# Designing a minibinder against a DUF4402 protein

A lone aspartate is the only acidic residue in this site on a DUF4402 domain-containing protein from Novosphingobium. It sits among strands bearing valines and a leucine, bordered by loops rich in proline and arginine.

Target sequence: MFPAPRFLLGMAALASAMAAGSGTAFAAPSSSTMGGAAQADILRPLAIVPVDPLSFGQIVRPTAAGTVVLAPSGTITTTGGVLTSTAIAQTTPRGPGTFLVVGEAARAFSIDLPTVVILRQGTRNMRLSALRSNWTSGAVFGPTRVFSLSVGATLNVGANQTTGTYSGTYAVTVTYQ

Starting minibinder, 63 residues: EEREIEEYEYEEEYESGRNGPLTRRAYVYFDDDDERETMVFDIQRRRNRVRVRYRIRRERRRR

A model of the two together, with the target as the first chain:
């Protein structure tokens, strides 16, 4: 059934509205009945298509602790003892984690990301913090029903971090509002 | 019974924060009593520009 539900047209509401400067007298019936309208909207399930993993690329082991900040835009900045792409050539791609989020047009949605993610190499780890995305409050799916989601984070690198490949996973939760 | 089949194609392009080649295909399916819908995503990146072309095939059932 198409969306303009006739139940809304048939709603009868007995409501007293008090406007400034006016009063309303009510009858006192032995019974009173008002028709209520009911409505429910069934939405297509949300879907998430992963595109690129969140990747910080290759980092020269620092002698002092530092961070690599990877924005959802792909901009990289560093703090402390960490060198980035300008110090070495990257042989693997790096950049934000990206997803295509599919939902109902014109419907609002929210994105939830974990606050901390652990990347592991055996018993060794590095922490991701400040996970964030290009989603902003009030976002709605456009007519194409697809929102391009980009996820960035801050990688915390220890002094003399053990070499090797660190990996992990993080949850992306999308919810209709 | 008879069914209506509709097909749509959309294309979006945007700048990615990631460089490098990418080619990927993905599928999203929806199904209910009156409608079946398949979305096929073709995702391509050249340098830092991503092109997403997706095709929607929608089949509506008559009862």
């Amino acid at each position: 059934m198409f969306p303009a539900p006739r139940f809304l047209l048939g709603m009868a509401a007995l409501a007293s509205a008090m406007a400034a400067g006016s009063g309303t007298a009510f009858a006192a019936p032995s019974s009173s009945t008002m028709g209520g309208a009911a409505q429910a909207d069934i939405l297509r399930p949300l879907a998430i298509v992963p595109v690129d993993p969140l990747s910080f690329g290759q980092i020269v082991r620092p002698t002092a602790a530092g961070t690599v900040v990877l924005a959802p835009s792909g901009t990289i900045t560093t703090t402390g003892g960490v060198l980035t792409s300008t110090a070495i050539a990257q042989t693997t791609p790096r950049g934000p984690g990206t997803f295509l989020v599919v939902g109902e047009a014109a419907r609002a949605f929210s994105i939830d990301l974990p606050t901390v993610v652990i990347l592991r190499q055996g018993t060794r780890n590095m922490r991701l913090s400040a996970l964030r995305s290009n989603w902003t409050s009030g976002a709605v799916f456009g007519p194409t029903r697809v929102f391009s989601l980009s996820v960035g984070a801050t990688l915390n690198v220890g002094a003399n971090q053990t070499t090797g490949t660190y990996s992990g996973t993080y949850a992306v939760t999308v919810t209709y509002q | 019974e008879e069914r209506e089949i509709e097909e749509y194609e959309y294309e979006e392009e945007y700048e990615s924060g990631r460089n490098g080649p990418l080619t990927r295909r993905a599928y999203v399916y929806f199904d209910d009593d009156d409608e079946r819908e398949t979305m096929v995503f073709d995702i391509q990146r050249r340098r830092n520009r991503v092109r997403v072309r997706y095709r929607i095939r929608r089949e509506r059932r008559r009862r």

The structures and the direction of every binding change come from computation, and none is confirmed by measurement. Each variant makes substitutions in the current lead, the best binder so far, and is compared with it.

## The outer strands

Q: In the starting design, L22 on strand 2 grazes target V51 and D52, R45 on strand 3 forms a salt bridge with target D52, and Y54 on strand 4 hydrogen-bonds to target T144 and rests against it and V146. How does L22P+R45P+Y54S fare?

A: It ranks far lower, so the starting design stays. No reliable pose emerges. Prolines may disrupt the strands and serine lacks tyrosine's reach, but these effects cannot be separated.

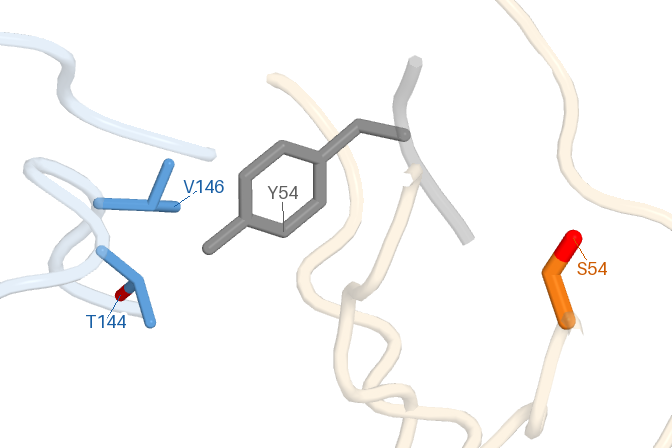
Y54S is laid onto the earlier pose near target T144 and V146, with the old side chain gray, the new one orange and target residues blue. In every panel, a dashed line is a polar contact in that particular model; only those that persist from model to model count as bonds in the text.

Q: E12, on strand 1, only brushes target T144 and V146. What does E12F do?

A: Predicted affinity increases greatly, and this variant becomes the current lead. F12 lies against target V146 and S148, although binder Y54 stops packing against target T144. An aromatic ring probably covers this partly nonpolar surface better than a carboxylate.

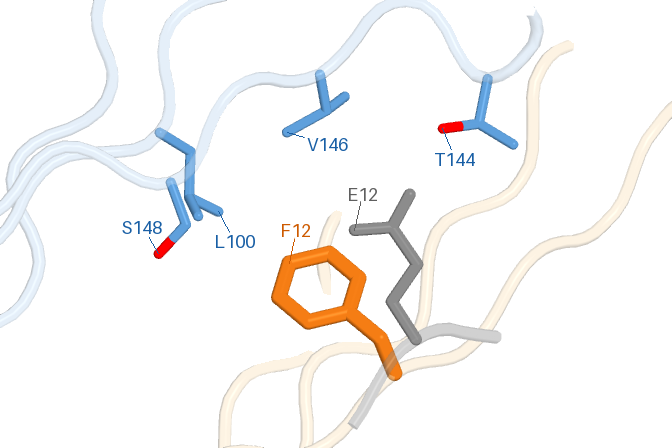
E12F is shown with target L100, T144, V146 and S148.

## The arginine pair and the proline-rich loops

Q: E37, on strand 3, leans on target R44 and forms salt bridges with it and target R145. What follows from E37W?

A: It is predicted to be strongly deleterious and is dropped. W37 still touches target R44, but the salt bridges are gone, suggesting that bulk cannot replace charge here.

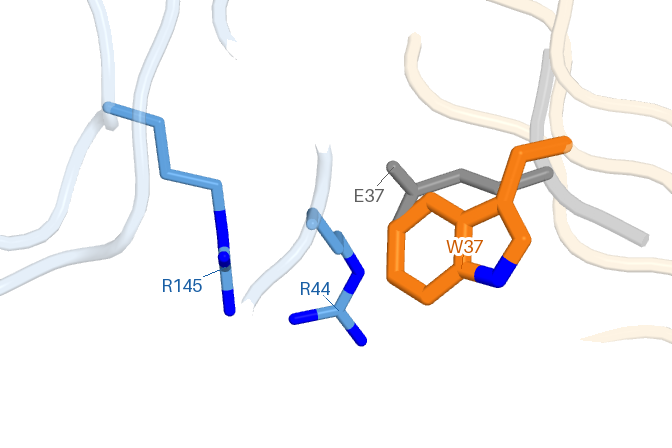
E37W appears beside target R44 and R145.

Q: How does E37S, a small polar replacement for the same arginine-bridging glutamate, compare with the current lead?

A: It ranks far lower, and E37 stays. Serine makes no lasting target contact, presumably being too short and lacking the charge to hold the arginines.

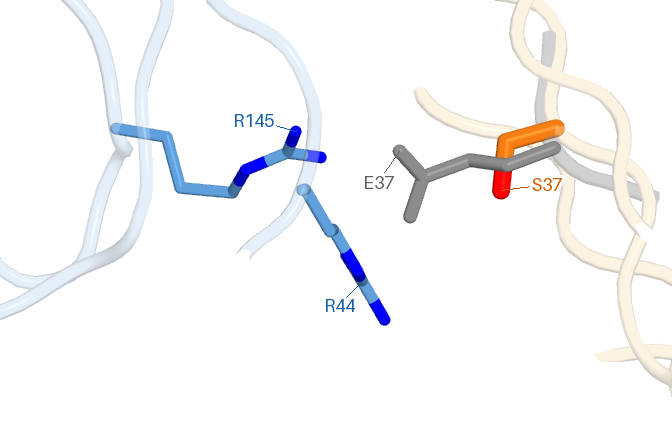
E37S is shown with target R44 and R145.

Q: Loop residue R18 lies along target D52, P93, R94 and G95, with a salt bridge to D52 and hydrogen bonds to the target backbone. Binder loop residues G20 and R47 have no stable contacts. What is the effect of R18Y+G20A+R47G?

A: The combination is expected to help, and it joins E12F in the current lead. Y18 gives up the salt bridge but extends its packing to target P53 and S55, keeping a hydrogen bond to the P53 backbone. A20 meets target P93, and binder N19 bonds to the backbone of target R94. A broader fit may explain the gain, though no single substitution can be credited.

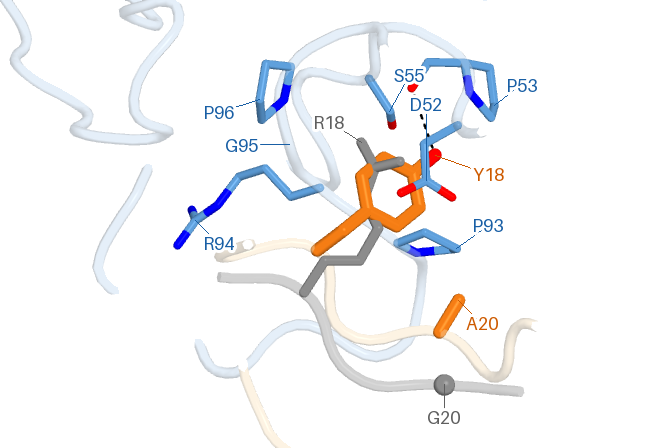
R18Y+G20A is shown among target D52, P53, S55 and P93 to P96.

Q: F12 now covers target V146 and S148, Y18 spans the target loops around P53 and R94, and A20 touches target P93. Where does F12E+Y18R+A20G rank?

A: Far lower, leaving the current lead in place. E12 hydrogen-bonds to target S148, R18 regains its salt bridge, and G20 loses contact. These polar interactions apparently cannot replace the lost packing, even with R47G retained.

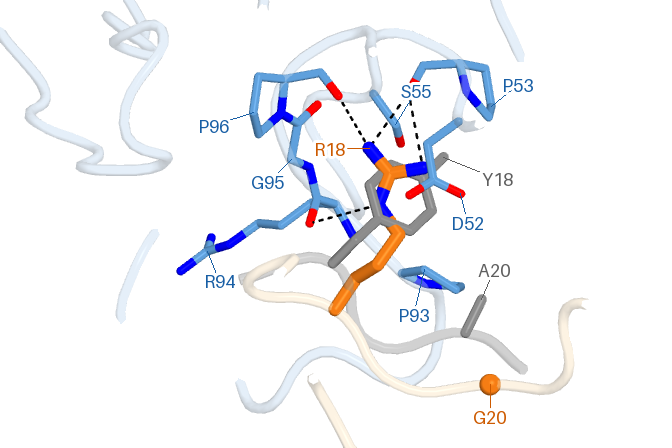
Y18R+A20G appears with target D52, P53, S55 and P93 to P96.

Q: E37 still pairs with target R44 and R145. What happens with E37Y?

A: Predicted affinity decreases sharply, and the variant is set aside. Y37 rests on target R44 without salt bridges, and the pose shifts. As with tryptophan and serine, the missing charge is the likely cause.

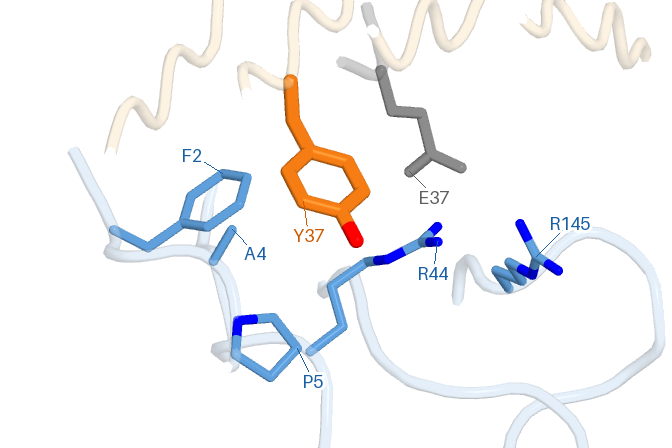
E37Y is shown with target F2, A4, P5, R44 and R145.

## The central sheet and its charged borders

Q: On strand 3, F41 sits on target L100, V102 and V146, I43 contacts target V51 and L100, and R45 pairs with target D52. How does F41V+I43A+R45S fare?

A: It is expected to hurt badly and is not kept. The binder can no longer be placed with confidence. Shortening these side chains plausibly removes both hydrophobic contact and a charge pair.

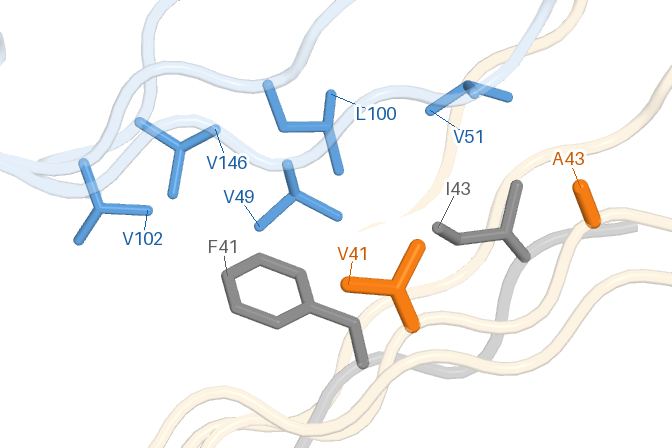
F41V+I43A is shown with target V49, V51, L100, V102 and V146.

Q: A20 touches target P93, E37 bridges the target's arginine pair, and Y54 hydrogen-bonds to target T144 while resting on V146. What does A20M+E37D+Y54Q do?

A: This variant ranks far lower and is discarded. M20 still meets target P93. D37 keeps the salt bridges but loses packing against target R44, and Q54 keeps only the bond to the target's T144 backbone. Preserving charge seems insufficient when packing is lost, though the blame cannot be divided.

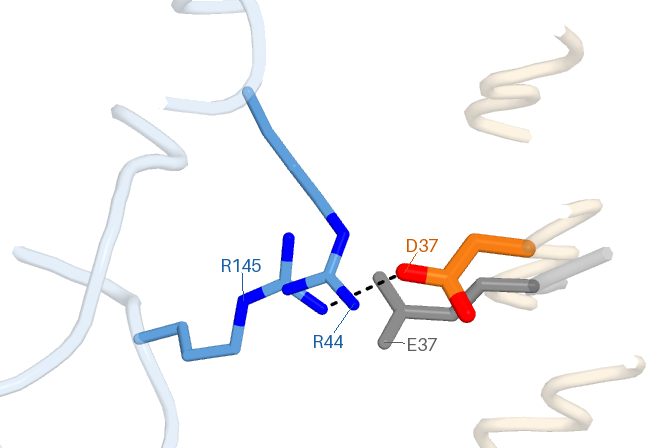
E37D appears beside target R44 and R145.

Q: R45 forms a salt bridge with target D52. What is predicted for R45K?

A: It is predicted to be very harmful, so arginine stays. Lysine keeps the salt bridge, but binder Y18 and N19 lose their hydrogen bonds to the target backbone. Arginine's broad guanidinium group may support the arrangement of the nearby loop; the direct contact alone does not explain the drop.

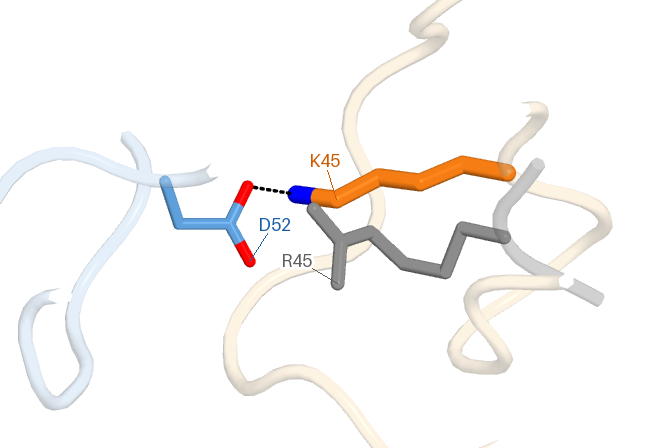
R45K is shown with target D52.

Q: Y18 spreads over the target loops, Y54 engages target T144 and V146, and R58 on strand 4 lies near the like charges of target R44 and R145. How does Y18E+Y54L+R58A compare?

A: It ranks lower and is not adopted. E18 makes only a backbone hydrogen bond with target R94, L54 scarcely reaches the target, and A58 has no lasting contact. Any relief of repulsion is probably outweighed by the losses at binder positions 18 and 54.

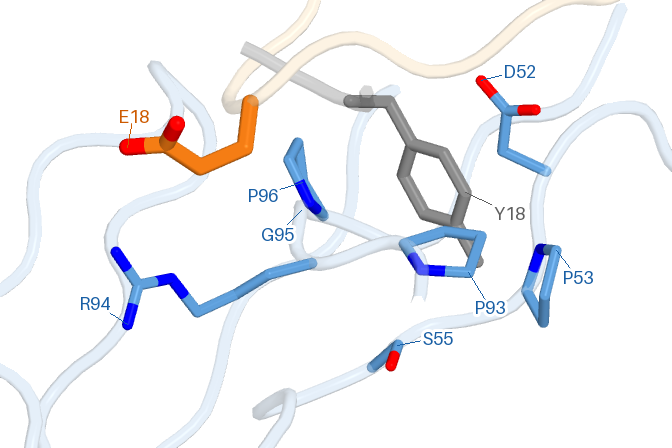
Y18E is shown among target D52, P53, S55 and P93 to P96.

Q: E35, on strand 3, also forms a salt bridge with target R44. What does E35Y do?

A: It is predicted to be roughly neutral, and the current lead is unchanged. Y35 finds no stable partner. This salt bridge appears dispensable, perhaps because binder E37 already engages the same arginine.

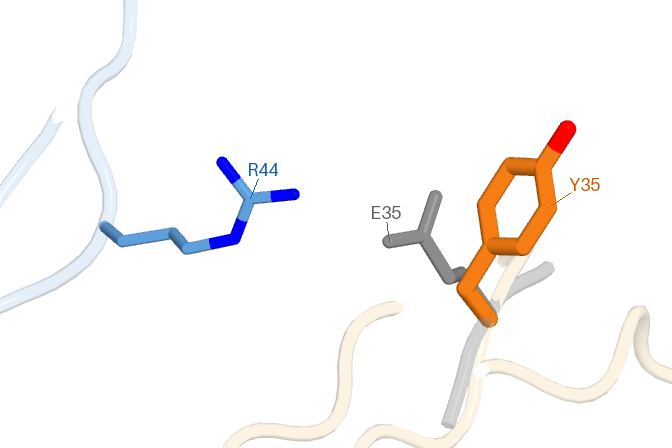
E35Y appears beside target R44.

## The binder loop and the surrounding strands

Q: Y10, on strand 1, rests on target T144, while Y18 and A20 share the target's proline-rich loops. What follows from Y10F+Y18G+A20F?

A: Predicted affinity decreases, and the variant is dropped. F10 keeps its contact, G18 hardly touches the target, and F20 takes over much of the surface that Y18 covered. A ring at position 20 seems an incomplete replacement, possibly because glycine also loosens the loop.

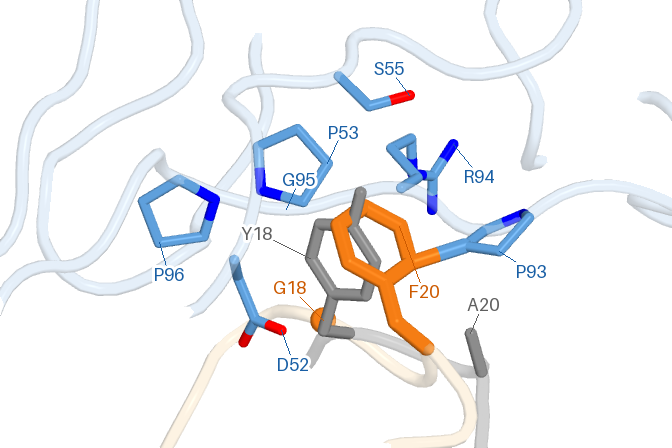
Y18G+A20F is shown with target D52, P53, S55 and P93 to P96.

Q: Y10 contacts target T144, A20 meets target P93, and L22 skims target V51 and D52. Where does Y10D+A20Y+L22S rank?

A: It ranks far below the current lead, which stays. Y20 still meets target P93, but D10 only grazes target T144 and S22 loses touch. Binder F12, N19 and Y54 also lose interactions, hinting at a disturbance beyond the substituted positions.

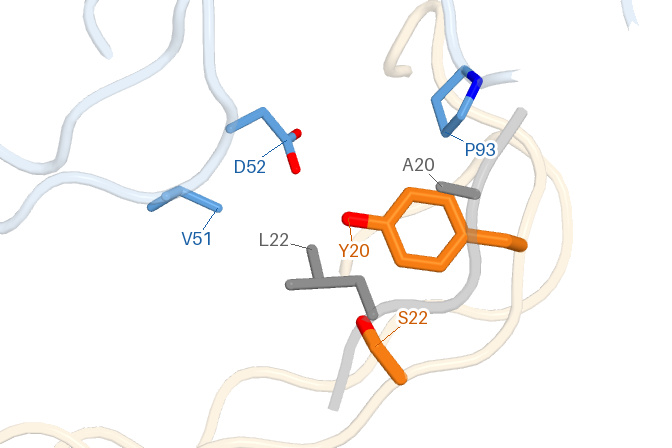
A20Y+L22S appears with target V51, D52 and P93.

Q: N19 bonds to the backbone of target R94, F41 covers the target's hydrophobic patch, and R45 pairs with target D52. What is the effect of N19D+F41W+R45K?

A: The set is predicted to be highly deleterious and is rejected. There is no dependable pose to interpret. R45K alone already ranks far lower, so the cost of the other substitutions, if any, is unknown.

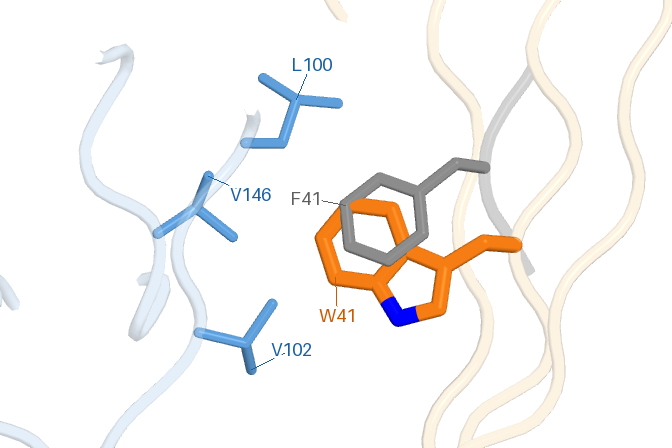
F41W is shown with target L100, V102 and V146.

Q: Y54 hydrogen-bonds to both the side chain and backbone of target T144 and lies against target V146. How does Y54Q fare alone?

A: It is expected to hurt, so tyrosine stays. Q54 retains only the backbone bond, suggesting that tyrosine's pairing of ring and hydroxyl matters. The drop is smaller than with A20M+E37D+Y54Q, implying that A20M, E37D or both add a cost there.

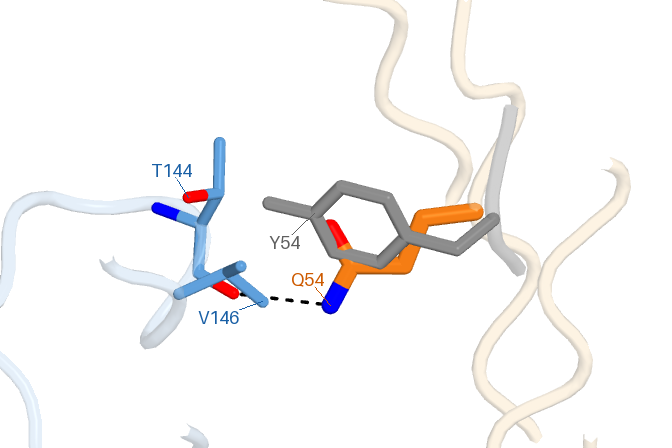
Y54Q appears beside target T144 and V146.

Q: F41 contacts target L100, V102 and V146. What does F41V do alone?

A: Predicted affinity decreases steeply, and F41 is retained. V41 only just reaches target L100, and binder N19 and A20 lose their contacts. Valine suits a strand but is probably too small to cover this patch.

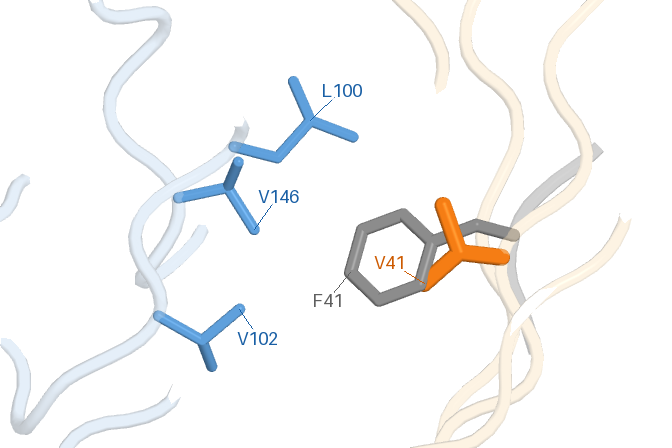
F41V is shown with target L100, V102 and V146.

Q: Y10 rests on target T144. On strand 2, R24 hydrogen-bonds to the backbone of target P50 and V51, and A26 lightly touches target V49. How does Y10L+R24H+A26R compare?

A: It ranks lower and is not carried forward. L10 keeps its contact and R26 lies against target V49, but H24 loses the backbone bonds. Histidine's shorter reach may contribute, although no variant isolates it.

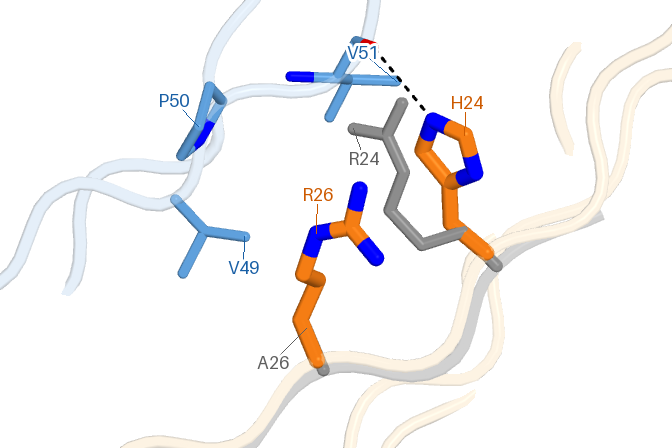
R24H+A26R appears with target V49, P50 and V51.

## The whole interface

The best design overall carries E12F+R18Y+G20A+R47G. Its predicted binding is far better than that of the starting design, and its interface is modelled with confidence.

Final sequence: EEREIEEYEYEFEYESGYNAPLTRRAYVYFDDDDERETMVFDIQRRGNRVRVRYRIRRERRRR

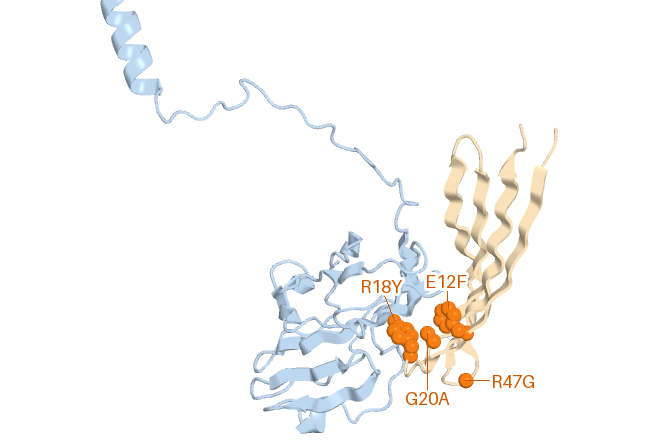
The final complex shows the target in pale blue and the binder in pale orange, with side chains that differ from the start as orange spheres.

The predictions favor aromatic cover on the target's sheet: binder F41 over L100, V102 and V146, and binder F12 over V146 and S148. At the borders, they favor glutamate at binder position 37 facing target R44 and R145, arginine at 45 facing target D52, and tyrosine at 54 reaching target T144. Single substitutions support each of these choices. Binder Y18 and A20 against the target loops, and R24 against the target backbone, also appear favorable, but that evidence comes only from combined substitutions. Binder position 35 tolerates tyrosine.

The predictions disfavor removing the charge at binder position 37, shrinking F41, replacing Y54 with glutamine and, less certainly, putting prolines in strands. Even lysine for arginine at 45 is disfavored, so keeping a salt bridge is not always enough to preserve predicted affinity for this target.